# Mutating an antibody Fv against a PilZ domain-containing protein

The target was a PilZ domain-containing protein from Oligoflexales: MGAKEDKSPRNYFRLEYPNEVRPRIFIDKNSYPVINLCEGGVKFAIDPRKDDVEAERVHEAVIVFHNSDQTEVIGKVIRSEKDSVVLKLSEGVPLQQIMAEQRFLLNKYGTLRRPLEEK

The starting Fv, numbered sequentially along each chain, was: VH: EVQLQQSGTVLARPGASVKMSCEASGYSLTHSSIHWVKQRPGQGLEWIGAIKLNNGDTSYIQKFKGKAKLTAVTSTTSVYMELSSLTNEDSAVYYCTLYDFLVQDWYWGQGTLVTVSA VL: EIVLTQSPVTLSVTPGDSVSLSCRASRDVDELLHWFQQTSHESPRLLIKYANQLQSGIPSRFSGSGSGTDFTLSINSVETEDFGMYFCQQKKGSQRTFGGGTKLEIK

The two are predicted to dock like this:
């Protein structure tokens, strides 16, 4: 049950994915598993020993969902962690796609995973 | 590589309608948008609107709402633009164009010349 | 709708000159501004993406700068093949409006 009044920047939660249904994000010739996403952001896993996603460039990427739906996104790195990167999306995931993904996760798992707290 | 092939030159009278085509080839096109651009002789480029190939969703700049109508045939990767109630101001070259996220570049059709004269 | 205003409308130069072309947006478009070249008999060609990212295959004499509402395309040492029309395009919203263009012509 969503909150009646939203205290976050958006009406939709950041979707946290179980490993077996993670979307893939394709940037250039590489792909990465998506950890979580919302309309304006995406976090994906990287291998820090071989992957380097430039922080100073606008990245064009394609997110491919479990059902083979695709969304073209555009964004910049706002956070690099040891094993993950977060893009802030200036052209992001459409609300309709977020809603479809939320319905999929609820139908498959009965609940939504909670986002990890940032410290 | 992506190629965009447009239909041929159109000669039309004021008040008529014309329908032109843009046929896209390439395997990654189903999630792309086809954009349409007008260019009068010696003038700049005007974006008309776009249509998504996978679902037919359209967007238009206000000037062209009601003037241009974009449709897609998903089975053939063909897109059509119909211009209605033609006037001399509609005489121009009309380009279809597509941005390919894999190549990271625009592909342009060769243009369709529309001439409206009495 | 976002309106792009390019200046000057026409710029007459001699090969070897360095030039700057201006594009001003009616609203903040961040860095989501592209530059195209159109020479005679050809479709527009992408030169610069996202204000300052040089497209593959474009000579390094082309460069771009700016963000927000004020953008500049620079051509260092104009060559004879550079004469033609230059257009800016924004993609902040769902629409992709163009500027009116700058004609770069031989003096």
């Amino acid at each position: 049950m969503g909150a009646k009044e939203d205290k976050s920047p958006r009406n939709y939660f950041r979707l946290e994915y179980p490993n077996e249904v993670r979307p893939r994000i394709f940037i250039d010739k590489n792909s990465y598993p998506v950890i979580n996403l919302c309309e304006g952001g995406v976090k994906f896993a990287i291998d820090p020993r071989k992957d380097d996603v430039e922080a100073e460039r606008v990245h064009e990427a394609v997110i491919v969902f479990h059902n083979s739906d695709q969304t073209e996104v555009i964004g910049k790195v706002i956070r690099s962690e040891k094993d993950s990167v977060v893009l802030k999306l200036s052209e992001g995931v459409p609300l309709q796609q977020i809603m479809a993904e939320q319905r999929f996760l609820l139908n498959k798992y009965g609940t939504l995973r909670r986002p990890l707290e940032e410290k | 590589e992506v190629q965009l092939q447009q239909s041929g030159t159109v000669l039309a009278r004021p008040g008529a309608s014309v329908k032109m085509s843009c046929e896209a080839s390439g395997y990654s096109l189903t999630h792309s948008s086809i954009h349409w651009v007008k260019q009068r002789p010696g003038q700049g480029l005007e974006w008309i609107g776009a249509i998504k190939l996978n679902n037919g969703d359209t967007s238009y700049i206000q000037k062209f709402k009601g003037k241009a109508k974009l449709t897609a045939v998903t089975s053939t990767t063909s897109v059509y633009m119909e211009l209605s109630s033609l006037t001399n101001e509609d005489s121009a070259v009309y380009y279809c164009t597509l941005y390919d996220f894999l190549v990271q570049d625009w592909y342009w059709g060769q243009g369709t010349l529309v001439t409206v004269s009495a | 709708e976002i309106v792009l205003t390019q200046s000057p409308v026409t710029l007459s130069v001699t090969p070897g000159d360095s030039v700057s072309l201006s594009c001003r947006a009616s609203r903040d478009v961040d860095e989501l501004l592209h530059w195209f070249q159109q020479t005679s008999h050809e479709s527009p060609r992408l030169l610069i993406k996202y204000a300052n990212q040089l497209q593959s295959g474009i000579p390094s004499r082309f460069s771009g700068s700016g963000s927000g509402t004020d953008f500049t395309l620079s051509i260092n040492s104009v060559e004879t093949e550079d004469f033609g029309m230059y257009f800016c395009q924004q993609k902040k919203g769902s629409q992709r409006t163009f500027g009116g263009g700058t004609k770069l012509e031989i003096k």

Every structure and binding outcome here was predicted by modelling, not measured.

## Step 1: tryptophan in place of heavy-chain His31, glycine in place of light-chain Ser94

Relative to the starting design, these two mutations made the predicted interaction stronger, and the result became the incumbent, the best design so far.

In CDR-H1, histidine had rested against target Gln70. The larger tryptophan hydrogen-bonded to that residue and also reached the target's hydrophobic Phe26 and Val62. The CDR-L3 glycine only grazed target Glu91. The pose shifted too, moving heavy-chain Phe101 from target Glu72 and Ile74 onto Ala61 and Val62, and neither mutation could be credited alone.

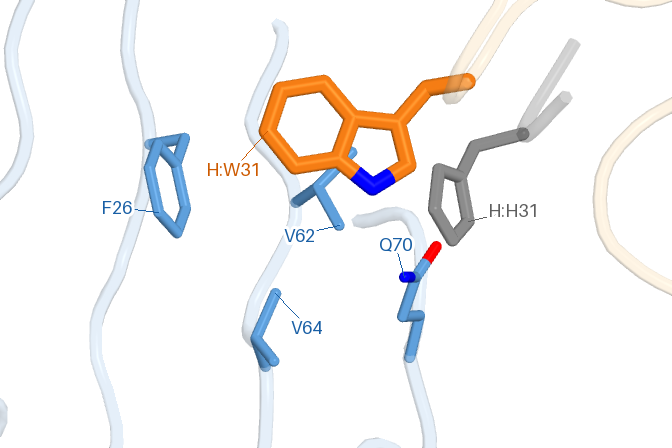
Tryptophan in place of heavy-chain His31 near target Phe26, Val62, Val64 and Gln70, with the old binder laid onto the new pose (old side chain gray, new orange, target blue). The close-ups each come from a single predicted structure, whose polar contacts are dashed; the discussion ignores those that don't recur across predictions.

## Step 2: histidine, aspartate and serine in place of heavy-chain Lys52, Tyr99 and Phe101

Our model suggested that these mutations greatly hindered recognition of the target, so the incumbent stayed.

No reliable pose emerged. In CDR-H3, the tyrosine had hydrogen-bonded to target Glu60, and the phenylalanine had covered target Glu60, Ala61 and Val62. The CDR-H2 lysine had only brushed target Glu72. Removing two rings while setting an acid near a glutamate probably combined lost packing with charge repulsion.

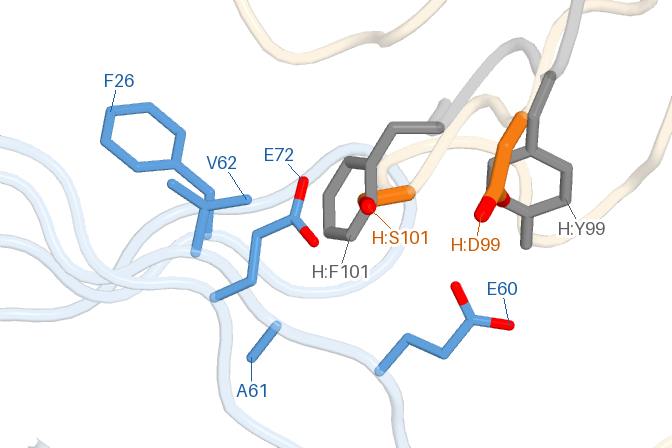
Serine and aspartate in place of heavy-chain Phe101 and Tyr99, with target Phe26, Glu60, Val62 and Glu72.

## Step 3: alanine and glutamate in place of heavy-chain Ser32 and Trp106, glutamate in place of light-chain Gln53

Introducing these mutations sharply lowered predicted affinity, and they were discarded.

Neither heavy-chain position had a steady target contact before or after. The CDR-L2 glutamate, like the glutamine, lay against target Arg57 and hydrogen-bonded to the backbone of target Val58. Heavy-chain Gln104 lost its hydrogen bond to target Asp28, but the contacts did not explain so large a drop.

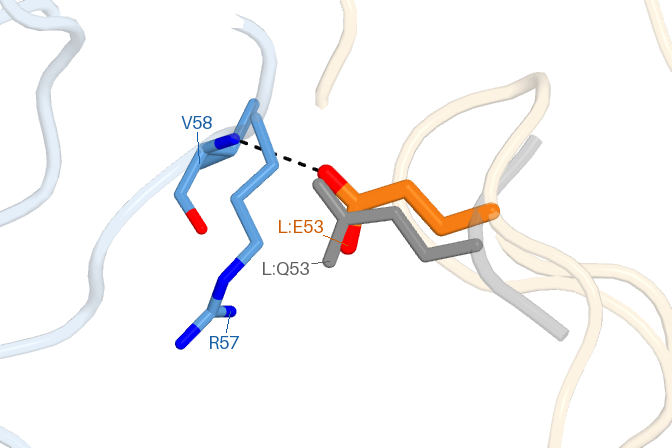
Glutamate in place of light-chain Gln53, with target Arg57 and Val58.

## Step 4: asparagine, proline, leucine and glutamate in place of heavy-chain Leu29, Thr30, Asp100 and Val103

The four mutations were assessed together. Predicted verdict: a gain, and a new incumbent.

None of these positions touched the target steadily in either design. Nearby, however, heavy-chain Leu102 gained packing against target Phe26 and a backbone hydrogen bond to target Glu60, while heavy-chain Phe101 regained target Glu72. Hydrogen bonds from heavy-chain Asn54 and Gln104 were lost. The benefit may have been indirect, through a better-seated CDR-H3.

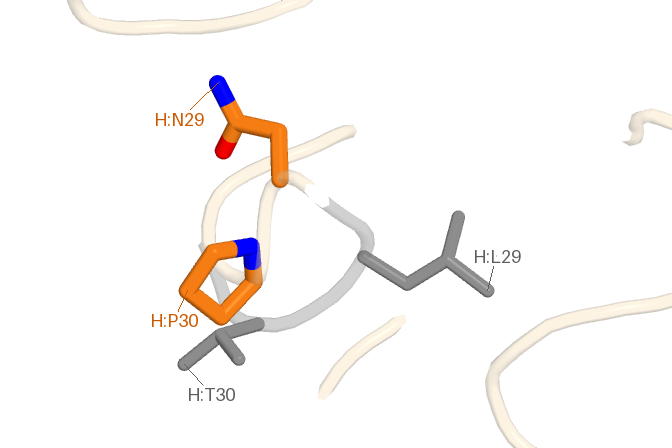
Asparagine and proline in place of heavy-chain Leu29 and Thr30, with no target residue close enough to draw.

## Step 5: glutamine, aspartate and methionine in place of heavy-chain Trp31, Phe101 and Leu102, tyrosine in place of light-chain Gly93

Relative to the incumbent, this set made the modelled interaction far weaker and was dropped.

The variant could not be placed with confidence. All three heavy-chain residues had gathered around target Val62, and the glycine had made a backbone hydrogen bond to target Glu91. An aspartate facing target Glu60 and Glu72 was a plausible liability, as was a bulky tyrosine in CDR-L3, but neither was isolated.

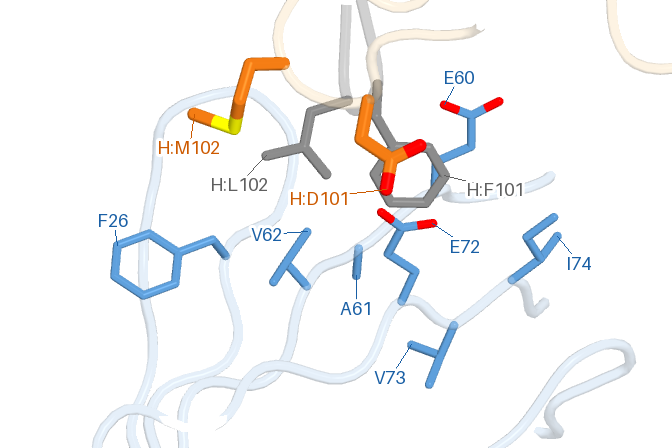
Aspartate and methionine in place of heavy-chain Phe101 and Leu102, with target Phe26, Glu60, Val62 and Glu72.

## Step 6: threonine, histidine and glutamate in place of heavy-chain Ser28, Trp31 and Asp57

Our model suggested that this combination hardly affected recognition, and the incumbent remained.

The restored histidine kept the contact with target Val62 and the hydrogen bond to target Gln70, but no longer reached target Phe26. The other two positions made no steady contact. Tryptophan's extra reach therefore seemed dispensable in this background.

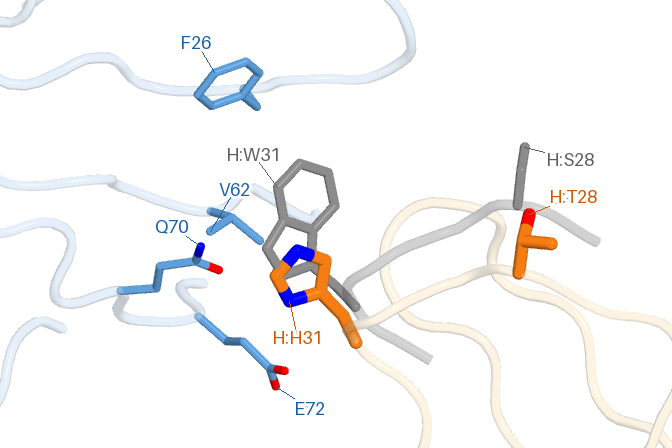
Histidine and threonine in place of heavy-chain Trp31 and Ser28, with target Phe26, Val62, Gln70 and Glu72.

## Step 7: threonine and glutamate in place of heavy-chain Asn55 and Trp106, histidine in place of light-chain Gln55

Introducing these mutations raised predicted affinity, and all three were carried forward.

None of the old or new residues contacted the target steadily, so the effect was presumably indirect. Heavy-chain Phe101 extended onto target Ile74, heavy-chain Gln104 hydrogen-bonded to the backbone of target Val58, and light-chain Asp30 took over from light-chain Glu31 in bonding to target Ser90. Glutamate at heavy-chain 106 had also appeared in step 3, making it an unlikely sole cause of that loss.

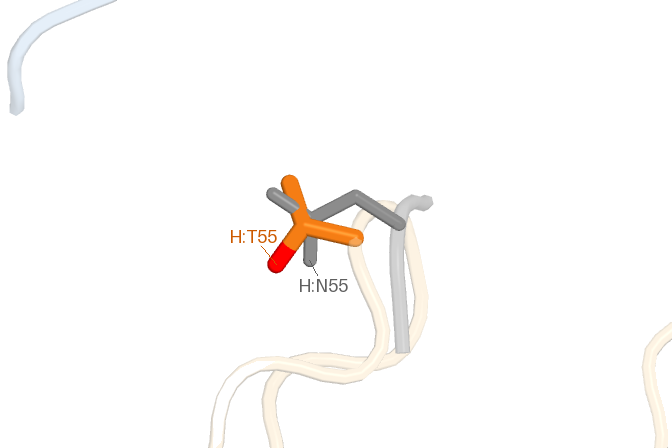
Threonine in place of heavy-chain Asn55, with no target residue near enough to show.

## Step 8: glycine and leucine in place of heavy-chain Tyr99 and Phe101, glutamate in place of light-chain Gln53

This trio was evaluated. Predicted verdict: a large loss, leaving the incumbent unchanged.

Glycine gave up the tyrosine's packing and hydrogen bond with target Glu60. Leucine kept part of the phenylalanine's footprint but missed target Ala61 and Ile74. The light-chain glutamate retained the glutamine's contacts, while light-chain Lys49 came close to the similarly charged target Arg57. Thinner CDR-H3 packing and that repulsion may both have contributed.

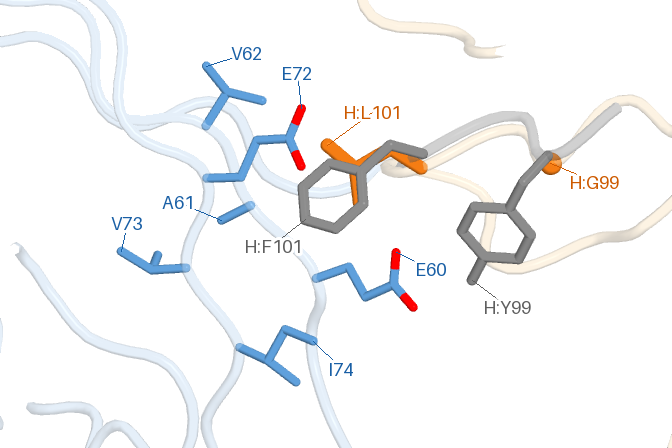
Leucine and glycine in place of heavy-chain Phe101 and Tyr99, with target Glu60, Ala61, Val62, Glu72 and Ile74.

## Step 9: asparagine and proline in place of heavy-chain Leu100 and Phe101

Relative to the incumbent, the pair made the predicted interaction weaker and was not kept.

The leucine had only skimmed target Glu60, and asparagine made no steady contact. Proline merely brushed target Glu60 and Glu72, where phenylalanine had spanned two strands. Heavy-chain Leu102 also lost target Val62 and its backbone hydrogen bond to target Glu60, suggesting a disturbed loop as well as lost surface.

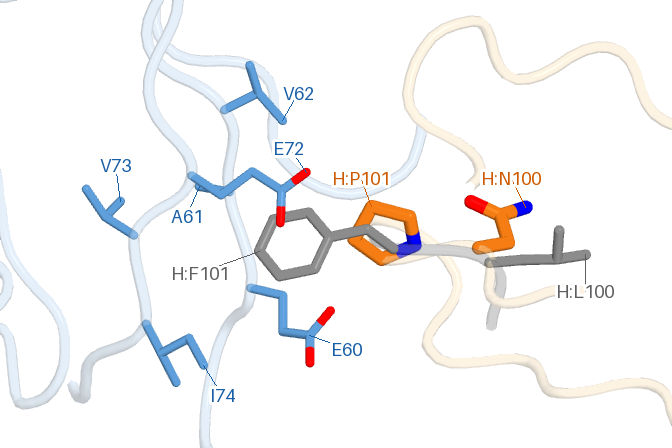
Proline and asparagine in place of heavy-chain Phe101 and Leu100, with target Glu60, Val62, Glu72 and Ile74.

## Step 10: phenylalanine in place of heavy-chain Trp31, glutamine in place of light-chain Lys91

Our model suggested that these mutations left recognition about the same, so the incumbent stood.

Phenylalanine still lay against target Val62 and Gln70, without the hydrogen bond or the reach to target Phe26. Glutamine exchanged the CDR-L3 lysine's salt bridge with target Glu60 for glancing contacts with target Ile74 and Glu91. Neither lost polar interaction appeared essential.

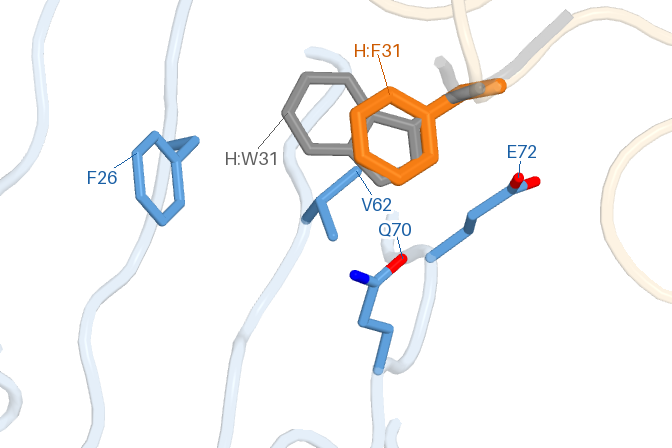
Phenylalanine in place of heavy-chain Trp31, with target Phe26, Val62, Gln70 and Glu72.

## Step 11: methionine and asparagine in place of heavy-chain Phe101 and Gln104, serine in place of light-chain Asp30

Introducing this set lowered computed affinity, and it was set aside.

Methionine held on to target Glu60 and Glu72 but lost the target's nonpolar Ala61, Val62 and Ile74. The shorter asparagine and serine lost hydrogen bonds to target Val58 and Ser90, respectively. A flexible side chain probably covered the strands less well than a flat ring, though any of the three mutations could have mattered.

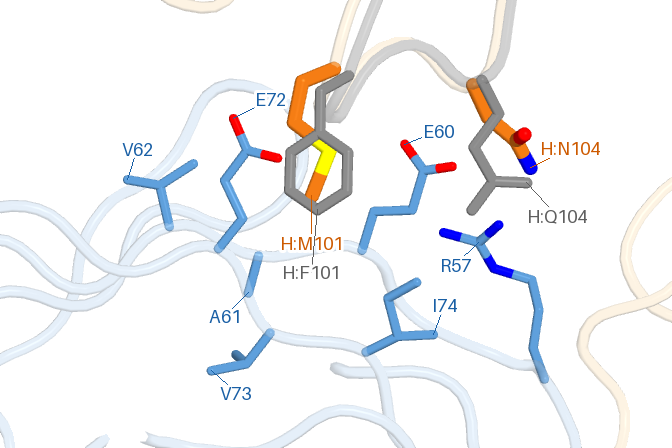
Methionine and asparagine in place of heavy-chain Phe101 and Gln104, with target Arg57, Glu60, Val62, Glu72 and Ile74.

## Step 12: methionine in place of heavy-chain Gln104, glutamine in place of light-chain His55

The two mutations were assessed. Predicted verdict: neutral, and neither was adopted.

Methionine still leaned on target Glu60 but lacked the hydrogen bond to target Val58. The light-chain position remained without steady contact. Either that bond mattered little, or a new salt bridge between light-chain Glu31 and target Lys76 offset its loss.

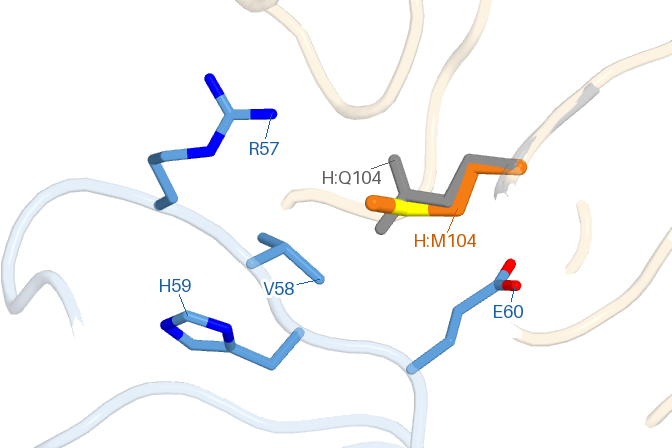
Methionine in place of heavy-chain Gln104, with target Arg57, Val58, His59 and Glu60.

## Step 13: arginine in place of heavy-chain Gln104, valine and leucine in place of light-chain Leu33 and Lys91

Relative to the incumbent, these mutations made the predicted interaction neither clearly stronger nor weaker, and they were not retained.

Arginine stayed against target Glu60 and traded the bond to target Val58 for a salt bridge with target Asp28, but approached the positive target Arg57. In the light chain, position 33 made no steady contact, position 91 lost its salt bridge to target Glu60, and Glu31 gained one with target Lys76. These effects may have cancelled out.

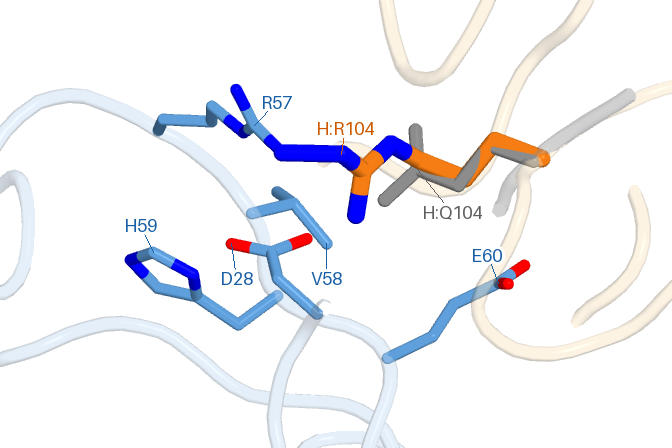
Arginine in place of heavy-chain Gln104, with target Asp28, Arg57, Val58 and Glu60.

## Step 14: leucine and alanine in place of heavy-chain Tyr99 and Leu100, glycine in place of light-chain Tyr50

Our model suggested that this combination severely hindered recognition, and the incumbent was kept.

No dependable pose was found. Both tyrosines had pressed against and hydrogen-bonded to target Glu60, which heavy-chain Leu100 had only grazed. The CDR-L2 tyrosine had also covered target Val58 and Ile74. Losing both rings and their hydroxyls probably removed a central anchor.

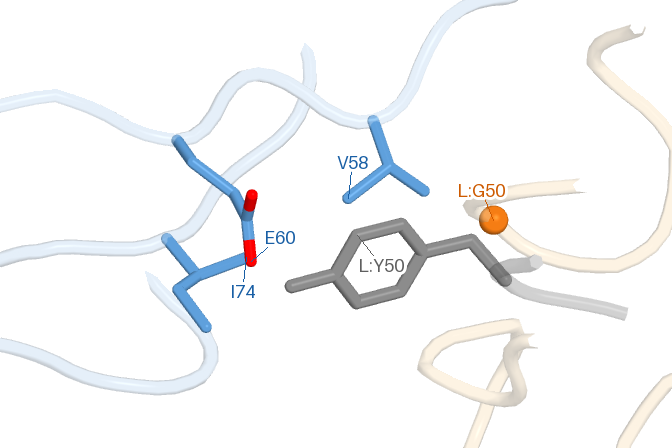
Glycine in place of light-chain Tyr50, with target Val58, Glu60 and Ile74.

## The final design and what the target wanted

The best design came from step 7, with a confidently modelled interface and predicted binding far better than at the start: VH: EVQLQQSGTVLARPGASVKMSCEASGYSNPWSSIHWVKQRPGQGLEWIGAIKLNTGDTSYIQKFKGKAKLTAVTSTTSVYMELSSLTNEDSAVYYCTLYLFLEQDEYWGQGTLVTVSA VL: EIVLTQSPVTLSVTPGDSVSLSCRASRDVDELLHWFQQTSHESPRLLIKYANQLHSGIPSRFSGSGSGTDFTLSINSVETEDFGMYFCQQKKGGQRTFGGGTKLEIK

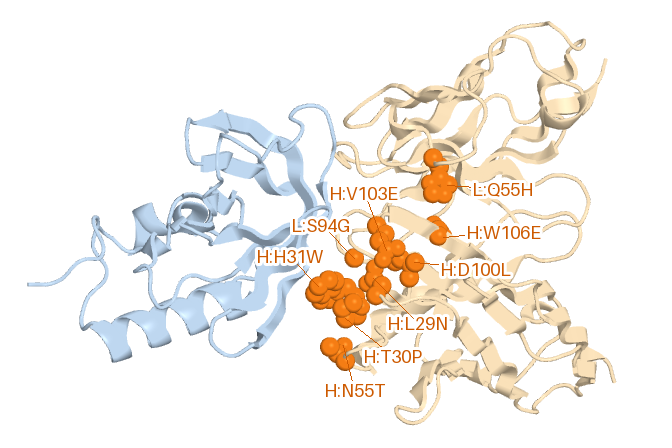
The whole final complex, with the target pale blue, the binder pale orange and side chains that differ from the start as orange spheres.

The predictions favored hydrogen-bond donors around target Glu60, especially heavy-chain Tyr99 and light-chain Tyr50, and nonpolar cover over the adjoining strands. Heavy-chain Phe101 supplied a flat ring reaching from target Val62 to Ile74, with the hydrophobic heavy-chain Leu102 beside it. Every variant that replaced any of these four fared worse, although always alongside other mutations.

Other positions were more forgiving. Heavy-chain 31 accepted tryptophan, histidine or phenylalanine, heavy-chain 104 accepted the long side chains of glutamine, methionine or arginine, and light-chain 91 did not appear to need its charge. Positions without direct contact were worth varying, since gains there accompanied broader CDR-H3 contact.

The predictions disfavored designs with small, acidic or otherwise non-aromatic replacements for the central rings. Glutamate at light-chain 53 also warranted caution: it kept its contacts, yet appeared only in designs predicted to bind far worse.